# Designing a minibinder against protein CMSS1

The starting design was a 93-residue minibinder that met its target, protein CMSS1, mainly through its second and third helices and the loops near them. All structures and outcomes here were computed rather than measured, with each effect judged by comparing predicted interfaces.

Target sequence (possibly a single domain of the protein): MASEKRKRKTECDIGKKKKKKKEEAKEVEEEKSDEPSSEPLRVLESAMGLQLSSLELESLREDCILEVPNQCDVQTLGKTVKAAFGGAWREHLCEGSVVEGKVNAGSPAVLIVTSSALRCIDLLRGFRSFTKQCHAAKLFAKHVKLPEQISLLKNRVNIASGTPSRIKKLIDAEALDLSRLQVLVLDMHPDVKGYSLLTLPQVRDEFMEVFKNYFYEAMIKGGLRICLYGYQAGVGLKGKHKKGHTVADT

Starting binder sequence: MARRFGGSGITEEQVEEYIREALRKGYISPDSDYDEESYEEPFEDENYEDLLETLLYLLPQNELEDLSEEELRAIFRAAVRILRRYRRRRRRR

Predicted starting complex, target first:
Amino acid sequence: MASEKRKRKTECDIGKKKKKKKEEAKEVEEEKSDEPSSEPLRVLESAMGLQLSSLELESLREDCILEVPNQCDVQTLGKTVKAAFGGAWREHLCEGSVVEGKVNAGSPAVLIVTSSALRCIDLLRGFRSFTKQCHAAKLFAKHVKLPEQISLLKNRVNIASGTPSRIKKLIDAEALDLSRLQVLVLDMHPDVKGYSLLTLPQVRDEFMEVFKNYFYEAMIKGGLRICLYGYQAGVGLKGKHKKGHTVADT
Amino acid sequence: MARRFGGSGITEEQVEEYIREALRKGYISPDSDYDEESYEEPFEDENYEDLLETLLYLLPQNELEDLSEEELRAIFRAAVRILRRYRRRRRRR
Repeated sequence: MASEKRKRKTECDIGKKKKKKKEEAKEVEEEKSDEPSSEPLRVLESAMGLQLSSLELESLREDCILEVPNQCDVQTLGKTVKAAFGGAWREHLCEGSVVEGKVNAGSPAVLIVTSSALRCIDLLRGFRSFTKQCHAAKLFAKHVKLPEQISLLKNRVNIASGTPSRIKKLIDAEALDLSRLQVLVLDMHPDVKGYSLLTLPQVRDEFMEVFKNYFYEAMIKGGLRICLYGYQAGVGLKGKHKKGHTVADT
Repeated sequence: MARRFGGSGITEEQVEEYIREALRKGYISPDSDYDEESYEEPFEDENYEDLLETLLYLLPQNELEDLSEEELRAIFRAAVRILRRYRRRRRRR
């Protein structure tokens, strides 16, 4: 009863689809196959100060960015990520299929990266329908001993959430298996001090190392989509980036 | 009968057990530098960041997801009180 009242809201789902627009793309460079000049990719590049090479940026595909409505809540985020799997969500996200399937241990289909443990928990609330029996792996808390988290990853999981430093350690220890990863959610929201995942220098640097070494190739090959769940992408840049021909307000 | 935080399934006794476990395993330090006089919003205080991270790690996920922000803050304030009490006892002995 009560759980049904807390479910699903799709209002933010109306936001945008890259489906229809051409005018913006028409003015984009016609160079080669690089179509990653979308606003989310530019935010990732500019916020870090360390750049992917021009060649690497040209290799990024536009469809490797999973767009979410601006300022959407975590329930809408979860629905958007589920929809990105299409029918394959039954194989990769459904708890029964993951628990009883033949997938490798510690190989989540969705990895959520945030700047803090509290944000990790907040975002997981949007994925509750997939983690009631197959609990998400919590990959944070810097003083928890690494062997304990390695042991946790000996189980099958569909969703993991954590901070860059801990995630890197677990990938380097070969406990976190990225071979099933299809969606990487990056939490761009600032905390109360105004810091976000990509504004804290040490966190940003560690995340960018992990991104280049482990996520970039999967994204280029088309097996991984990046979701920039965030405050920054929608408010200021969207208003400035509109050339006055978007009718989303009407 | 132990009181629960708000309507949650978590009691102060359970929070104390989690804190004892964290101390025993070294997830948090009894010697953490924190201000016992700073009770306002320890939730956002960097001196308690390790405690908050550890508590969020140890609490069962289904309980965490059902907590309101206010309930979580209350649990965290209780955790801070318990840790301060433990630190005072350790200093005396």

On binder helix 2, Leu56 rested against a hydrophobic patch made of target Ala117, Leu118, Ile121 and Phe140. The binder's Asp50, Glu53 and Tyr57 lay along the target loop running from Phe140 to Val144. Binder helix 3 brought Leu64 up to target Ile121, and placed Glu65 and Asp66 by a basic stretch of target helix containing Arg125 and Arg128. Further contacts came from binder loops, where Tyr27 reached target Val144 and Glu148, Phe43 touched target Leu118, and Glu44 and Glu46 met target Val192 and Lys193, respectively.

Each mutant was made from, and compared with, the best design so far, called the template. The starting design was the first template.

Mutant 1. L56I and L64Y together left predicted binding unchanged. In helix 2, Ile56 touched the same hydrophobic target residues as leucine had, although the backbone hydrogen bond to target Lys138 was lost. In helix 3, Tyr64 kept the contact with target Ile121 and the backbone bond to Arg125, and its larger ring also reached Leu124 and Lys138. Both replacements seemed to be accommodated, though a loss at one site could have masked a gain at the other. Neither was kept.

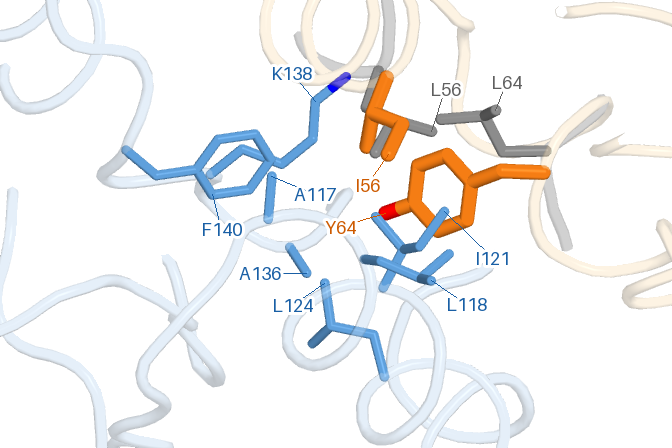
L56I and L64Y beside target Ile121, Leu124, Lys138 and Phe140, with old side chains in gray, new ones in orange and target residues in blue. In every panel, a dashed line is a polar contact in that particular model; some don't hold up in repeat predictions, and the text doesn't count them.

Mutant 2. With E53M and L59N, predicted binding was greatly reduced. Glu53 had lain against target Ala117 and Ala141 and hydrogen-bonded to the backbone of Lys142. Methionine lost that bond and extended toward target Ile121 and Phe140, while Asn59, in a binder loop, lacked the backbone bond that Leu59 had made to target Lys138. The binder shifted, and its Leu56 came away from target Ala117, Leu118 and Ile121. Methionine may have competed with Leu56 for the patch, but its effect could not be separated from that of L59N. The template was retained.

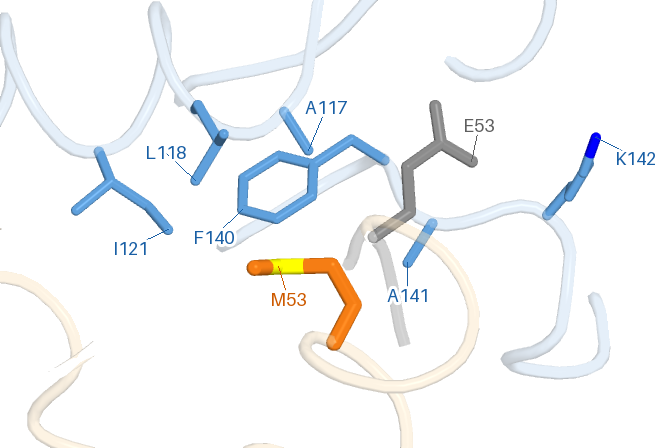
E53M, shown with target Ala117, Ile121, Phe140, Ala141 and Lys142.

Mutant 3. T54G made no appreciable difference to predicted binding. Position 54 lay in binder helix 2, and neither threonine nor glycine had a lasting contact with the target. Glycine generally destabilizes helices, but no such cost was apparent at the modelled interface. Thr54 stayed in the template.

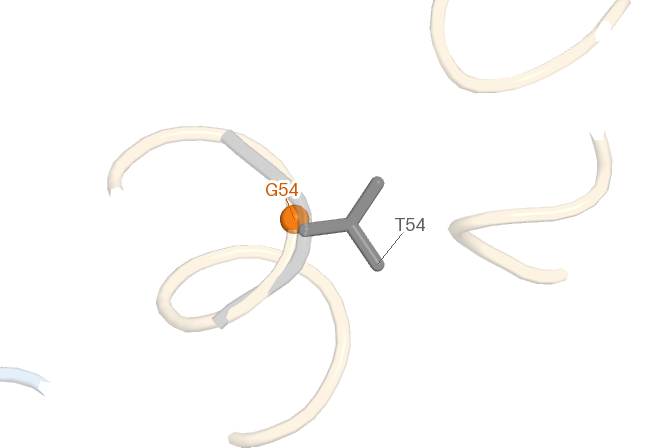
T54G, with no target residue near enough to be drawn.

Mutant 4. Predicted binding was reduced by the pair Y27V and D66E. The ring of Tyr27 had reached from a binder loop to target Val144, and the residue had hydrogen-bonded to Glu148. Valine, shorter and without a hydroxyl, only grazed target His143 and Val144. In helix 3, Glu66 preserved the salt bridge that aspartate had made with target Arg128. The contacts therefore pointed to the tyrosine as the likelier loss, although neither edit was tested alone. Both were dropped.

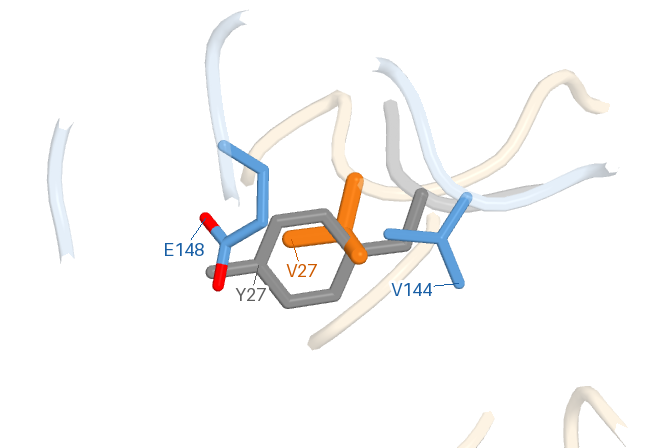
Y27V near target Val144 and Glu148, with the old binder overlaid on the new pose.

Mutant 5. The charge reversal E65K left predicted binding about where it was. Glu65, in helix 3, had lain against target Arg125 and Arg128 and formed a salt bridge with the latter. Lysine kept only the packing against Arg128. That a positive charge was tolerated beside these arginines suggested that the salt bridge had contributed little, as is common for ion pairs exposed to water. The edit was not adopted.

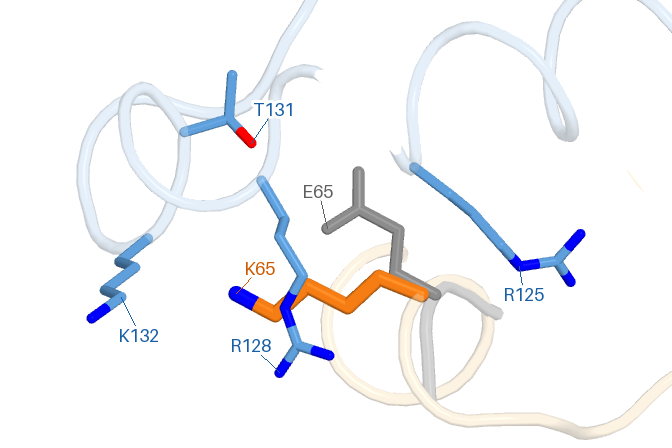
E65K with target Arg125, Arg128, Thr131 and Lys132, the old binder superimposed on the new pose.

Mutant 6. E53V sharply reduced predicted binding. The model could no longer place the binder with confidence, so there were no reliable new contacts to compare with those of Glu53 at target Ala117, Ala141 and Lys142. Valine branches right next to the backbone and is a relatively poor helix former, so it may have crowded this spot or disturbed binder helix 2. That remained an inference, and the template kept Glu53.

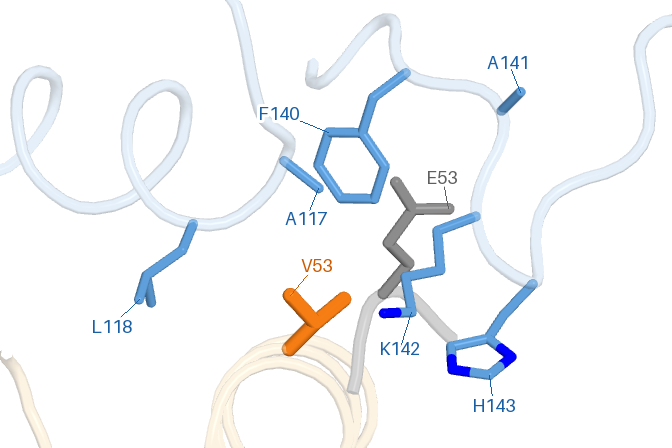
E53V among target Ala117, Phe140, Ala141, Lys142 and His143.

Mutant 7. Combining Y57M with E65Q reduced predicted binding by a large margin. Tyr57, in helix 2, had spanned target Lys138, Ala141, Val144 and Gln149. Methionine kept most of this, including the backbone bond to Lys138, and added Phe140, but it no longer reached Gln149. Gln65 left the target arginines and hydrogen-bonded to Thr131. Since position 65 had already tolerated lysine, losing the broad, rigid tyrosine ring was the more plausible cause, though the pairing left this unproven. Neither edit was carried forward.

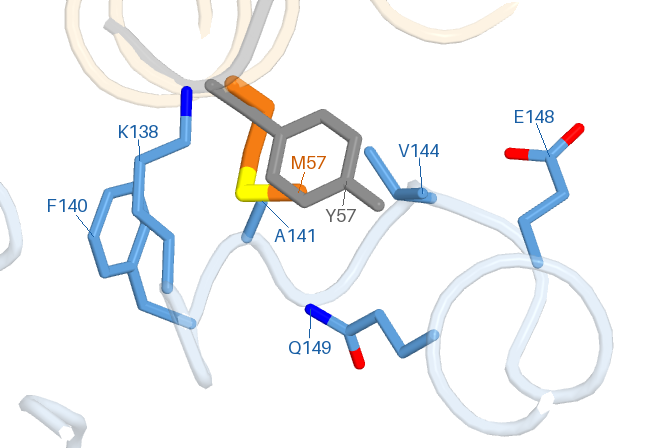
Y57M against target Lys138, Phe140, Ala141, Val144 and Gln149.

Mutant 8. D50L and L56Y, both in helix 2, gave greatly reduced predicted binding. Asp50 had formed a salt bridge with target Lys142 and a hydrogen bond with His143, whereas the nonpolar leucine could only lean on His143. Tyr56 still touched target Leu118 and Ile121 but lost Ala117 and Phe140. Elsewhere, binder Phe43 left target Leu118, and the bonds from binder Glu53 and Leu67 disappeared. The missing carboxylate and a poorly fitting ring could each have contributed. The template stayed as it was.

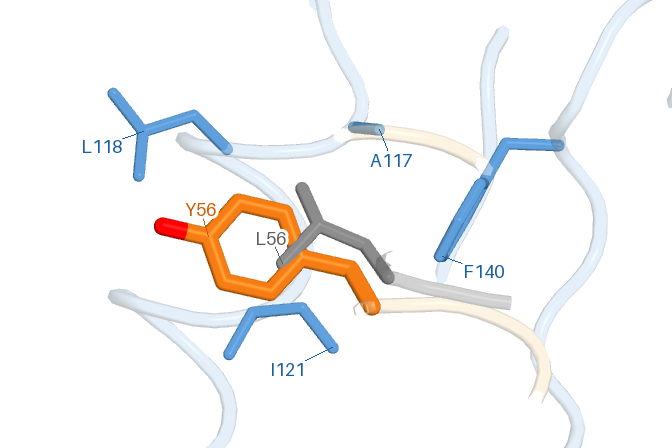
L56Y at the target patch of Ala117, Leu118, Ile121 and Phe140.

Mutant 9. L56F on its own reduced predicted binding. Phenylalanine touched the same hydrophobic target residues as leucine, but the backbone bond to target Lys138 was gone. Binder Tyr57 also lost its hold on Lys138, and binder Asp50 its salt bridge to Lys142. New contacts from binder Gln61 and Asn62 evidently did not compensate. The patch appeared to suit a leucine-sized side chain, with a bulkier ring disturbing the seating of helix 2. Leu56 was retained.

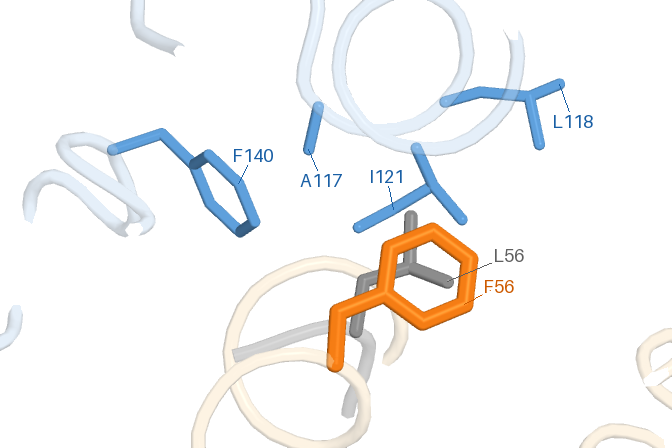
L56F facing target Ala117, Leu118, Ile121 and Phe140.

Mutant 10. Predicted binding was improved by E65D. Aspartate still lay against target Arg125 and Arg128, but a backbone hydrogen bond to Arg128 replaced the salt bridge. Binder Gln61 gained contacts with target Ile121 and Leu124, and binder Glu46 packed against Lys193, while binder Tyr57 lost its backbone bond to Lys138. With the charge unchanged, the shorter side chain may have let helix 3 settle more favorably against the target helix. This mutant became the template.

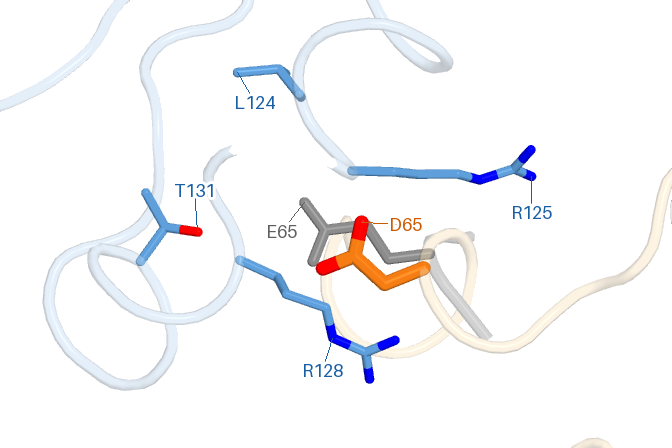
E65D beside target Leu124, Arg125, Arg128 and Thr131.

Mutant 11. After E53D, predicted binding was essentially unchanged. Aspartate stayed against target Ala117 and Ala141 but did not make the hydrogen bond to the Lys142 backbone, and binder Tyr57 lost touch with Ala141. The bond thus seemed dispensable, and its loss alone was unlikely to explain the earlier result with valine. The edit was not kept.

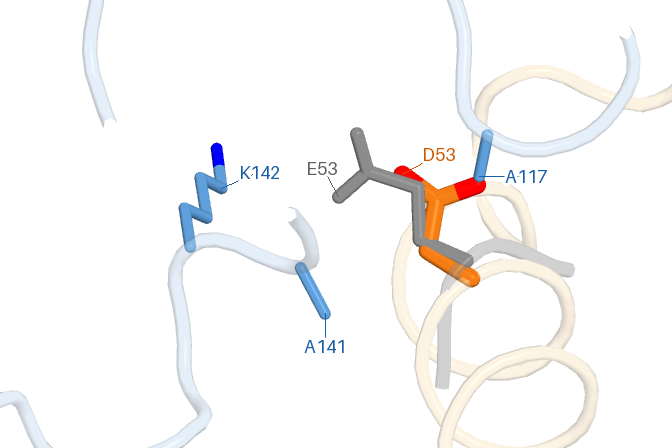
E53D next to target Ala117, Ala141 and Lys142.

Mutant 12. Y27E together with L56F reduced predicted binding severely. Glu27 held no stable contact where tyrosine had engaged target Val144 and Glu148, and it may have been repelled by the like charge of Glu148. Phe56 again covered the hydrophobic patch without the backbone bond to target Lys138. The binder moved, and Lys138 exchanged its contacts with binder Tyr57 and Leu59 for ones with Leu64 and Asp65. The drop exceeded that for L56F alone, which hinted at an added cost from losing Tyr27, although the templates differed. Both edits were discarded.

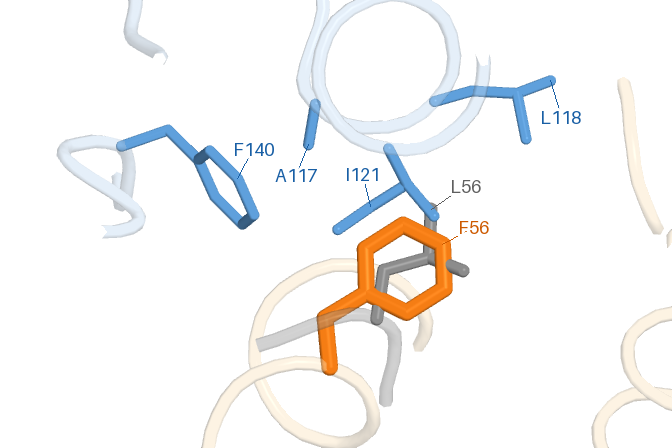
L56F, drawn with target Ala117, Leu118, Ile121 and Phe140.

Mutant 13. L67I had no clear effect on predicted binding. This loop residue, just after helix 3, met the target through a backbone hydrogen bond to Arg125, and isoleucine preserved it. A main-chain contact would be expected to survive such a conservative swap. The template kept Leu67.

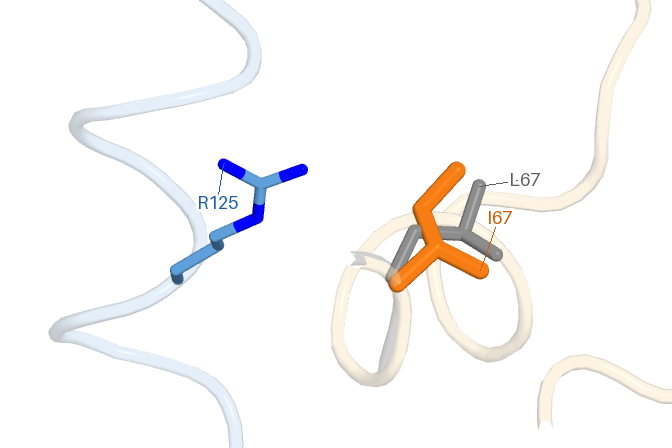
L67I alongside target Arg125.

Mutant 14. E53A left predicted binding unchanged. Alanine touched only target Ala141, giving up the Ala117 contact and the bond to the Lys142 backbone. Neither the charge nor the length of glutamate therefore appeared necessary. With glutamate, aspartate and alanine all tolerated, the trouble with valine more likely lay in its branched, nonpolar bulk than in anything it removed. Glu53 remained in place.

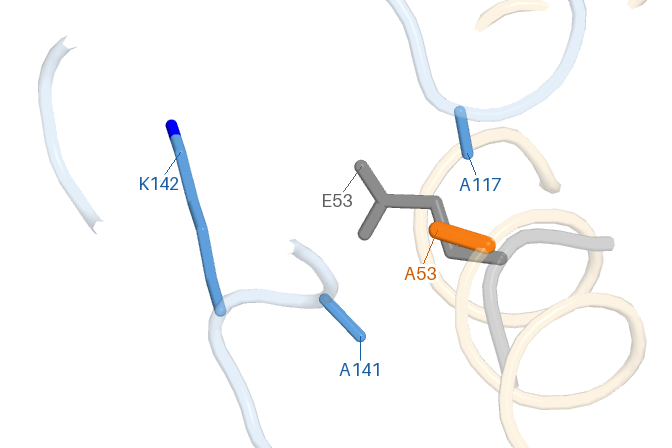
E53A near target Ala117, Ala141 and Lys142.

Mutant 15. E44D and D65L together improved predicted binding. Loop position 44 only brushed target Val192, both in the template and in the mutant. Leu65 kept the packing against target Arg128, traded that against Arg125 for the hydrophobic Leu124, and made its backbone bond to Arg125 instead of Arg128. Binder Tyr57 regained its bond to target Lys138 but left Ala141, binder Tyr27 added His143, and binder Gln61 moved from Ile121 and Leu124 to His135. Nonpolar packing by Leu65 was a plausible source of the gain, but no mutant separated it from E44D. Both edits entered the template.

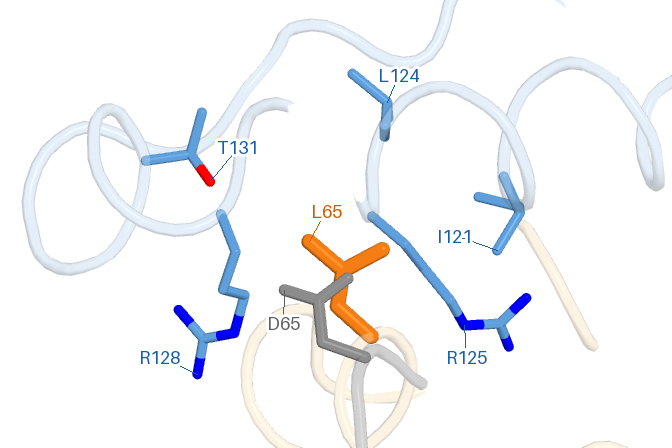
D65L among target Ile121, Leu124, Arg125, Arg128 and Thr131.

Mutant 16. With E69R, predicted binding was about the same. Glu69, in binder helix 4, had made no persistent contact, whereas arginine formed a salt bridge with target Asp122. The new pair brought no evident benefit, perhaps because it lay at the rim of the interface, where water competes for charged groups. The edit was not taken up.

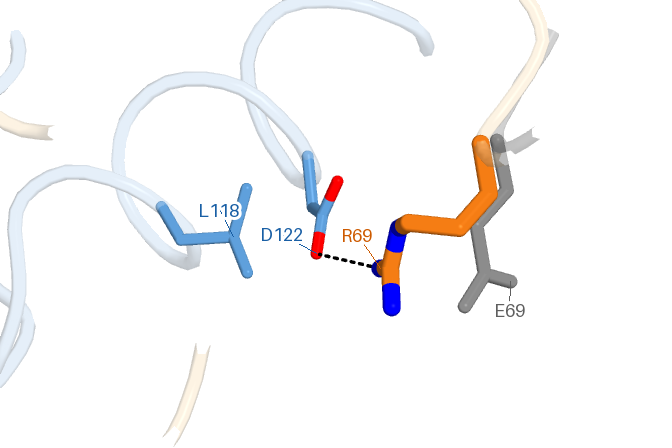
E69R with target Leu118 and Asp122.

The best design overall was mutant 15, which differed from the start by E44D and E65L, the latter reached by way of aspartate. Its predicted binding was improved over the starting design, and its interface was modelled with confidence.

Final binder sequence: MARRFGGSGITEEQVEEYIREALRKGYISPDSDYDEESYEEPFDDENYEDLLETLLYLLPQNELLDLSEEELRAIFRAAVRILRRYRRRRRRR

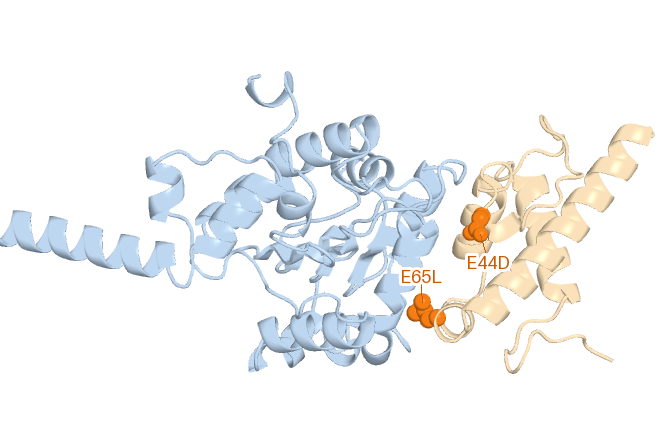
The whole final complex, with the target in pale blue, the binder in pale orange and the side chains that differ from the start as orange spheres.

Taken together, the predictions favored a medium-sized aliphatic side chain at binder position 56, on the target patch of Ala117, Leu118, Ile121 and Phe140. Leucine suited it, and isoleucine was tolerated alongside L64Y. They also favored keeping Tyr57 across target Lys138, Val144 and Gln149, Tyr27 by Val144 and Glu148, Asp50 by Lys142 and His143, and Leu59 by Lys138, although each of these was replaced only in a double mutant. At binder position 65, packing appeared to matter more than a salt bridge to target Arg128: aspartate improved on glutamate, and leucine against target Leu124, introduced with E44D, did better still. Position 53 accepted an acidic residue or alanine, while the edits at positions 54, 67 and 69 offered no predicted gain. The changes to avoid were aromatic rings at 56, valine and possibly methionine at 53, and probably the removal of either tyrosine or of the carboxylate at 50.